The target is a BrnT family toxin from Thiothrix. Its binding site spans several strands, the neighboring loops and parts of its helices, and mixes hydrophobic side chains with charged ones.

Target sequence: MRIEYDPRKAASNLKKHKVSFEEVVESLHDPLARVISDPDCEGEERYILIGMSNSRRILLVIYAYRDEDDVIRIISARKATAREATLYA

Starting binder, an 81-residue miniprotein: DLFELLERQGATRGGLIAQRYVRRLARRILRAIAPDAARRRMRVSPIGPDTWRLTLFIEYRDGTRRVRRIDVTVEEAAAAQ

A model of the two together, with the target as the first chain:
């Protein structure tokens, strides 16, 4: 699995949401994570993942696939709210 | 709104492992049914707890366009085999 992101977006996300993209990568490898898509987009395929990090935080991650389909681009991430965390099994 | 999306789609389990599996399957199907297409595109959508919708967009050299939709279930029994 190949994961890419803009370092400037990673820094902004850490400042704004207190979630590093290193922790996000952990949650992307969670086999129990749940996935939701945005169904109305004709352009970029964007997805929402609810997954657990190694520090046991439940994160909400917005990501897309690049042109290669096997490359994932992290767009943004934050800690899931309590309500959103109920989506995680 | 996240919960509005959930009401329409449901959340699919299996994380990126399941998603990558079904995307690879979609690519194989698309190449098999449209080997001579001028352009091939796909979208893989979670539509239930274990179910993905493969939407395959095909453009032929004469400009004809086709869309095919296939629903695929990915279950733990297949992984246990």
């Amino acid at each position: 699995m190949r994961i890419e992101y803009d370092p400037r977006k990673a820094a902004s996300n850490l400042k704004k949401h207190k979630v590093s993209f290193e922790e996000v990568v952990e949650s992307l490898h969670d086999p129990l994570a749940r996935v939701i898509s945005d169904p109305d987009c004709e352009g970029e395929e964007r997805y929402i993942l609810i997954g657990m990090s190694n520090s046991r935080r439940i994160l909400l991650v917005i990501y897309a696939y690049r042109d290669e389909d096997d490359v994932i681009r992290i767009i943004s991430a934050r800690k899931a709210t309590a309500r959103e965390a109920t989506l995680y099994a | 709104d996240l919960f509005e999306l959930l009401e329409r789609q449901g959340a699919t389990r299996g994380g990126l492992i399941a998603q990558r599996y079904v995307r690879r399957l979609a690519r194989r199907i698309l190449r098999a049914i449209a080997p001579d297409a001028a352009r091939r595109r796909m979208r893989v959508s979670p539509i239930g707890p274990d179910t993905w919708r493969l939407t395959l967009f095909i453009e032929y050299r004469d400009g004809t366009r086709r869309v095919r939709r296939i629903d695929v279930t990915v279950e733990e029994a297949a992984a246990a085999q």

Every structure and effect described here is predicted by computer, and none has been measured. Each mutant is made from the parent, the best design so far, and compared with it.

Predicted affinity with T to D at position 12 and R to S at position 13: severely compromised. In the parent's loop, T12 makes a backbone hydrogen bond with target V35, and R13 rests against target R34 despite their like charges. The mutant has no reliable bound structure, so neither change can be singled out.

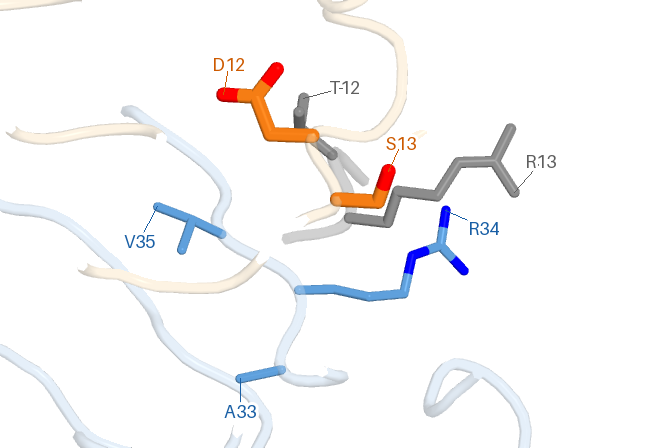
T to D at position 12 and R to S at position 13 near target A33, R34 and V35, with old side chains gray, new ones orange and target residues blue. Each close-up shows one of several predicted models, with close polar atoms joined by dashes; the description keeps to bonds found in a majority of the models.

The binder with F to Y at position 3 and R to N at position 23 is a comparable predicted hit to the parent, which stays. In the first helix, Y3 keeps target R83 and trades E84 for L87. In the second, N23 still meets target Y65 but gives up salt bridges to E45 and D69. New contacts elsewhere may offset that loss.

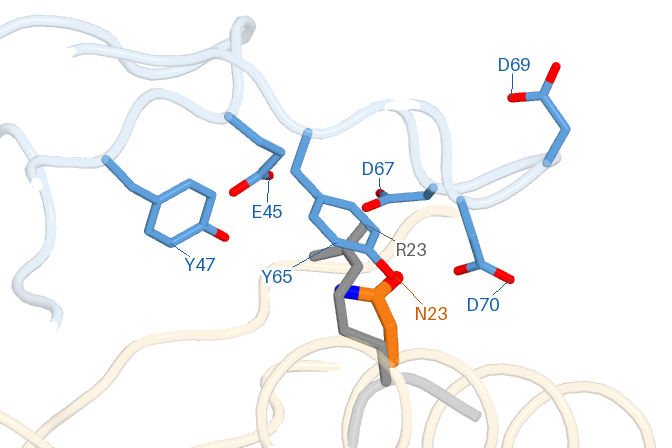
R to N at position 23, with target E45, Y65 and D69.

Carrying L to Y at position 16 and R to E at position 24, the binder is predicted to underperform the parent. L16 sits among target M1, L28, L49, Y63 and I72. Tyrosine loses L49 and Y63, suggesting that a ring fits this hydrophobic pocket poorly. E24 also puts an acid where arginine grazed target D70.

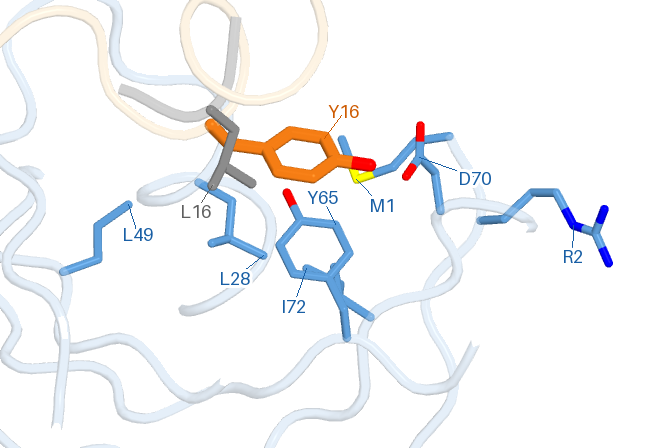
L to Y at position 16, with target M1, L28, L49 and I72.

Predicted affinity with R to H at position 20 and R to Q at position 43: compromised. H20 exchanges packing on target M1 for a hydrogen bond to D70. On the binder's first strand, Q43 loses arginine's hydrogen bond to the backbone of target C41 and only brushes E45. A positive charge may suit this acidic stretch better.

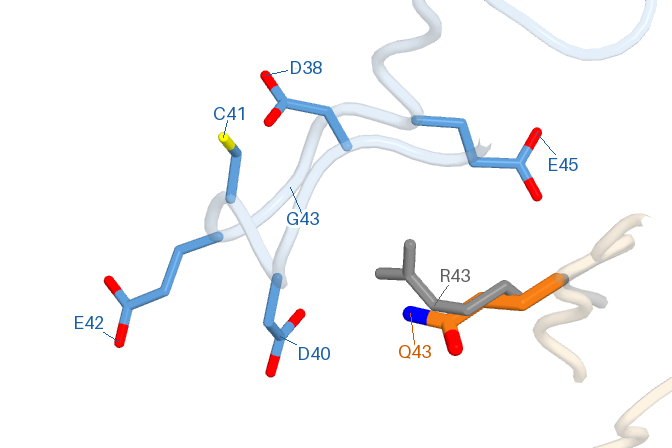
R to Q at position 43, with target D40, C41 and E45.

The binder with L to I at position 16 is a stronger predicted hit and becomes the parent. Isoleucine touches the same target residues as leucine, while binder R20 gains contact with target Y65. The contacts explain little, though branching nearer the backbone may fill the pocket more snugly.

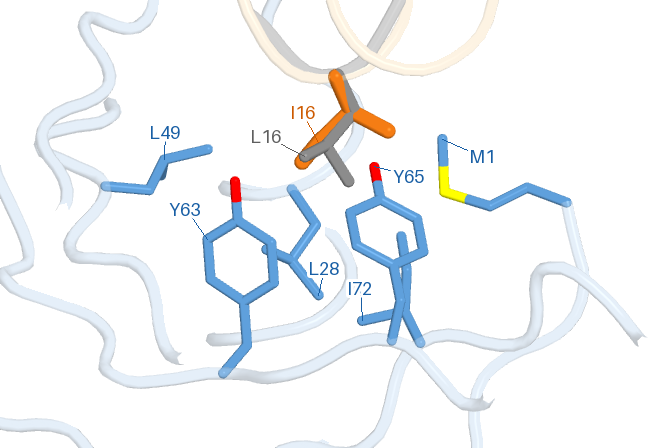
L to I at position 16, with target M1, L28, L49, Y63 and I72.

With R to N at position 13 and R to K at position 23, the binder falls below the parent in predicted binding. N13 replaces the like-charge pairing with a hydrogen bond to target R34. K23 keeps target E45 and Y65 and adds a salt bridge to D69. These favorable-looking contacts do not explain the decline, although binder L6 does lose target I36.

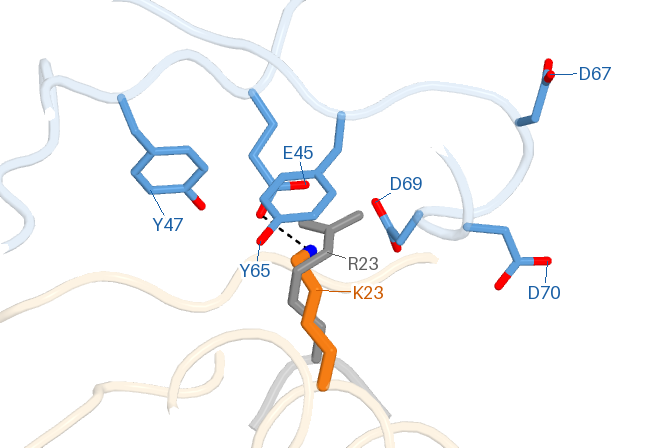
R to K at position 23, with target E45, Y65 and D69.

Predicted affinity with R to A at position 8 and G to L at position 14: severely compromised. Position 8 has no lasting target contact either way, and L14, like glycine, only skims target P31 and A33. Neighboring R13 loses its packing on target R34, so the loop may need a backbone shape that glycine adopts most easily.

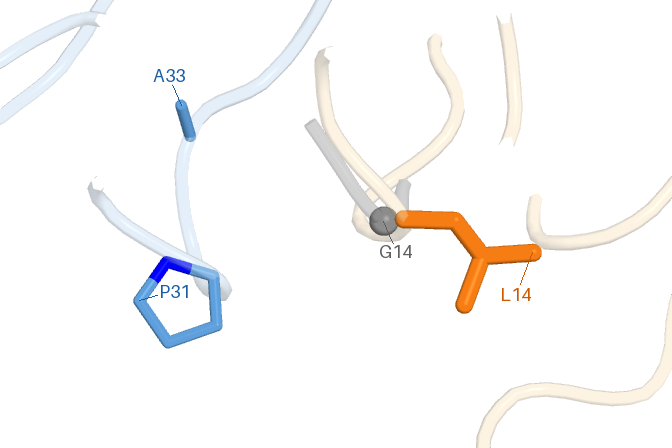
G to L at position 14, with target P31 and A33.

The binder with G to P at position 14 and I to E at position 16 is a far weaker predicted hit, with no dependable bound structure. Proline restricts the loop beside target P31 and A33, while glutamate puts a charge where isoleucine met target L28 and L49. Either could be enough to disrupt binding.

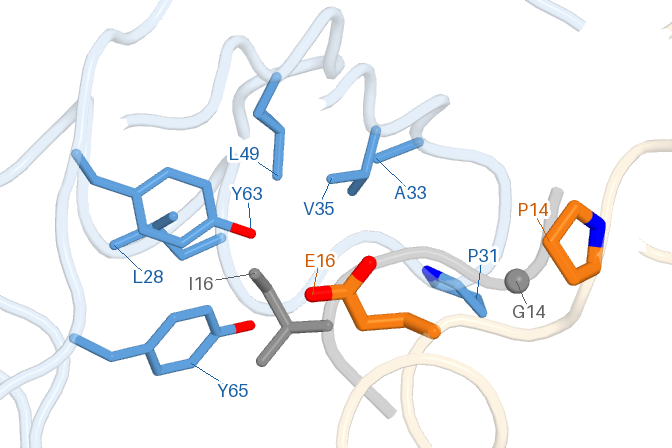
G to P at position 14 and I to E at position 16, with target L28, P31, A33 and L49.

Carrying T to E at position 12 and Q to N at position 19, the binder is expected to bind less well than the parent. E12 loses the backbone hydrogen bond with target V35, probably loosening the loop. In the second helix, the shorter N19 keeps its hydrogen bond to target Y65 and picks up V35 and Y47, but no longer reaches Y63.

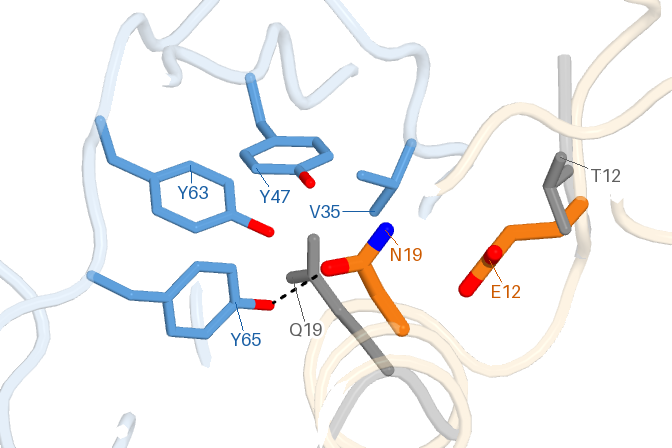
Q to N at position 19 and T to E at position 12, with target V35, Y47, Y63 and Y65.

Predicted affinity with R to H at position 20 and A to N at position 79: compromised. H20 keeps target M1 and hydrogen-bonds to D70 but loses Y65. Position 79, in the last helix, makes no stable target contact before or after. Both mutants with H20 decline, which hints that the long, charged arginine suits this spot better.

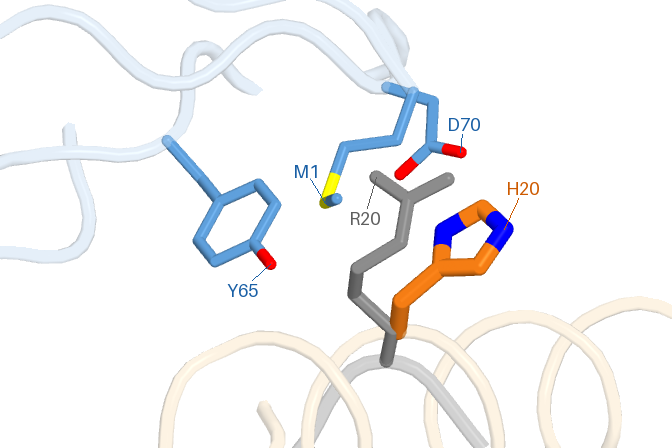
R to H at position 20, with target M1, Y65 and D70.

The binder with L to Y at position 6 and T to A at position 12 is a stronger predicted hit, and both changes carry forward. Y6 keeps leucine's contacts with target I36 and L87, adds R34 and I50, and hydrogen-bonds to the R34 backbone. A12 preserves the backbone bond with target V35, so threonine's hydroxyl appears dispensable. The ring's wider reach may help, but neither change is tested alone.

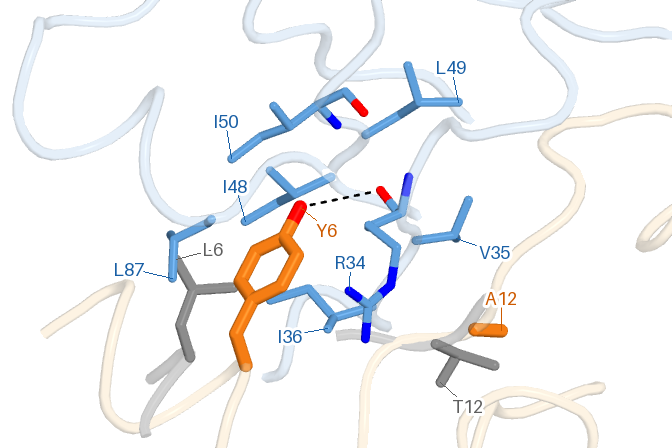
L to Y at position 6 and T to A at position 12, with target R34, V35, I36, I50 and L87.

With G to A at position 14 and R to K at position 23, the binder greatly underperforms the parent in predicted binding and cannot be placed reliably. In the parent, G14 makes backbone hydrogen bonds with target P31 and A33, and R23 forms salt bridges with target E45 and D70. Lysine appeared earlier in a mutant that still docked, so suspicion falls more on losing glycine.

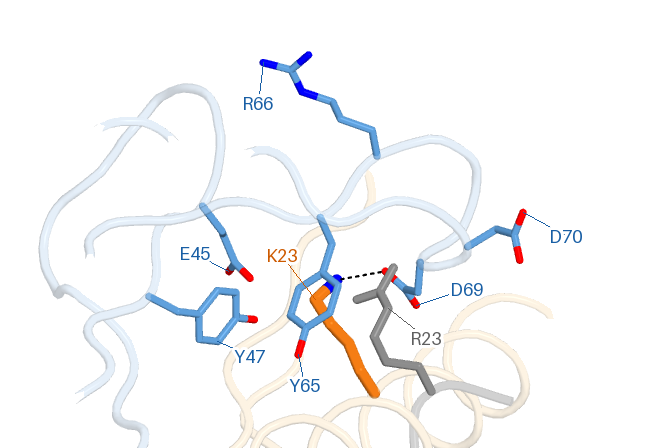
R to K at position 23, with target E45, Y65 and D70.

Predicted affinity with Q to L at position 19 and P to A at position 46: improved, making this the new parent. L19 gives up glutamine's hydrogen bonds to target Y63 and Y65 but still lies against Y47 and Y65, whose rings suit a hydrophobic partner. P46 rested on target V35 and I36, whereas A46, which has the backbone NH that proline lacks, hydrogen-bonds to target S37. Either change may supply the gain, which comes even as binder Y6 loses target R34 and I36.

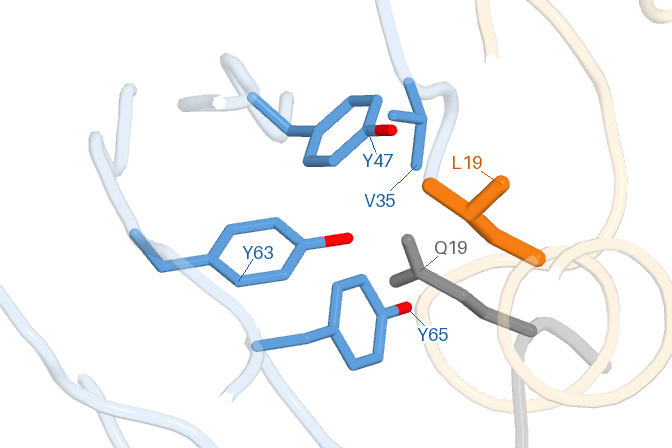
Q to L at position 19, with target Y47, Y63 and Y65.

The binder with R to V at position 13 is a far weaker predicted hit. Valine removes the like-charge pairing and touches target L32 and R34, yet backbone hydrogen bonds vanish from binder A11, V44 and A46 to target R34, Y47 and S37, respectively. Arginine may help hold the loop and nearby strand in position.

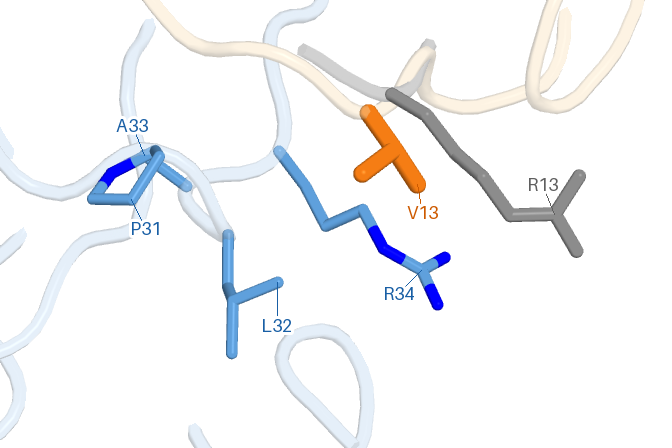
R to V at position 13, with target L32 and R34.

Carrying L to G at position 2 and R to P at position 43, the binder falls far short of the parent in predicted binding. L2 contacts target I36, I48, E84 and L87, while glycine merely grazes I48. P43 loses arginine's contacts with target D40 and E45. Glycine tends to fray helices and proline to disturb strands, so both may contribute.

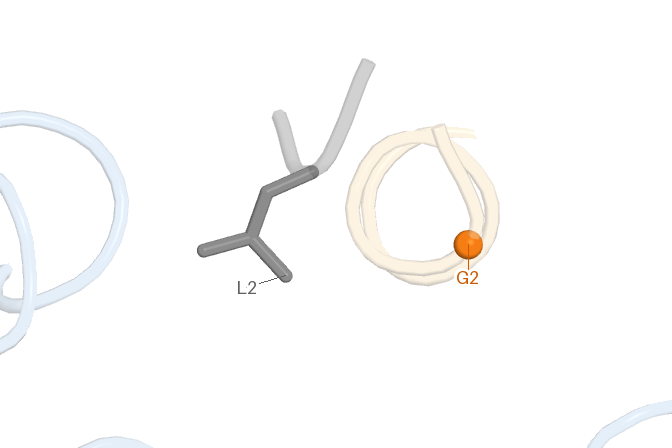
L to G at position 2, with the old binder overlaid on the new pose and no target residue near enough to draw.

Predicted affinity with Q to T at position 9 and I to F at position 16: severely compromised. At the end of the first helix, the shorter T9 loses glutamine's hydrogen bonds to target S37 and most of its contact with I36. F16 keeps isoleucine's contacts and adds target H29. As with tyrosine, the ring may be too bulky, though the loss at position 9 could matter as much.

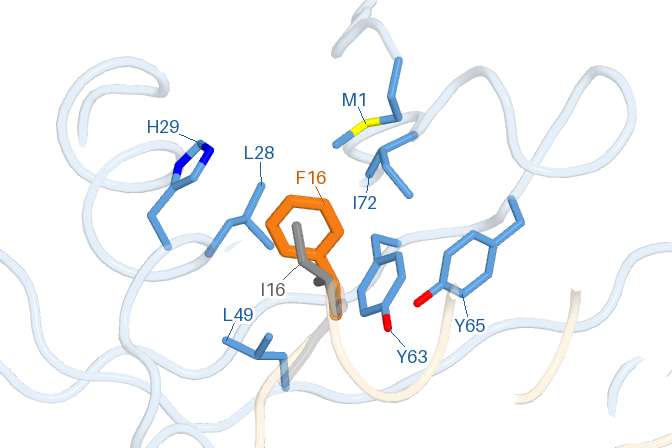
I to F at position 16, with target M1, L28, H29, Y63 and I72.

The best design carries Y6, A12, I16, L19 and A46. It is predicted to bind far better than the starting binder, with a confidently modelled interface.

Final sequence: DLFELYERQGAARGGIIALRYVRRLARRILRAIAPDAARRRMRVSAIGPDTWRLTLFIEYRDGTRRVRRIDVTVEEAAAAQ

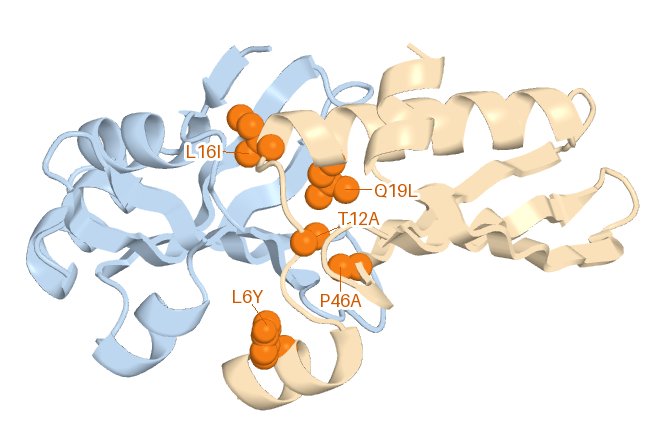
The final complex, with the target pale blue, the binder pale orange and side chains that differ from the start as orange spheres.

Against this target, the predictions favor a binder that combines hydrophobic packing with backbone hydrogen bonds. Position 16 does best with isoleucine in the pocket around target L28, Y63 and I72, while mutants with rings or an acid there do worse. Binder L2, F3, L5 and Y6 cover the patch around target I36 and L87, and L19 lies against target Y47 and Y65. The loop along target A33 to V35 favors a small neutral residue at position 12, arginine at 13 and glycine at 14. Binder Q9 and A46 hydrogen-bond to target S37, and arginines at 20, 23 and 43 face the target's acidic residues, although position 23 can tolerate asparagine.

The predictions argue against acids at position 12, any replacement tried for R13 or G14, and trimming the side chains at 2, 9 or 43, though most of this evidence comes from paired changes. Removing an apparent charge clash, as at position 13, need not improve predicted binding.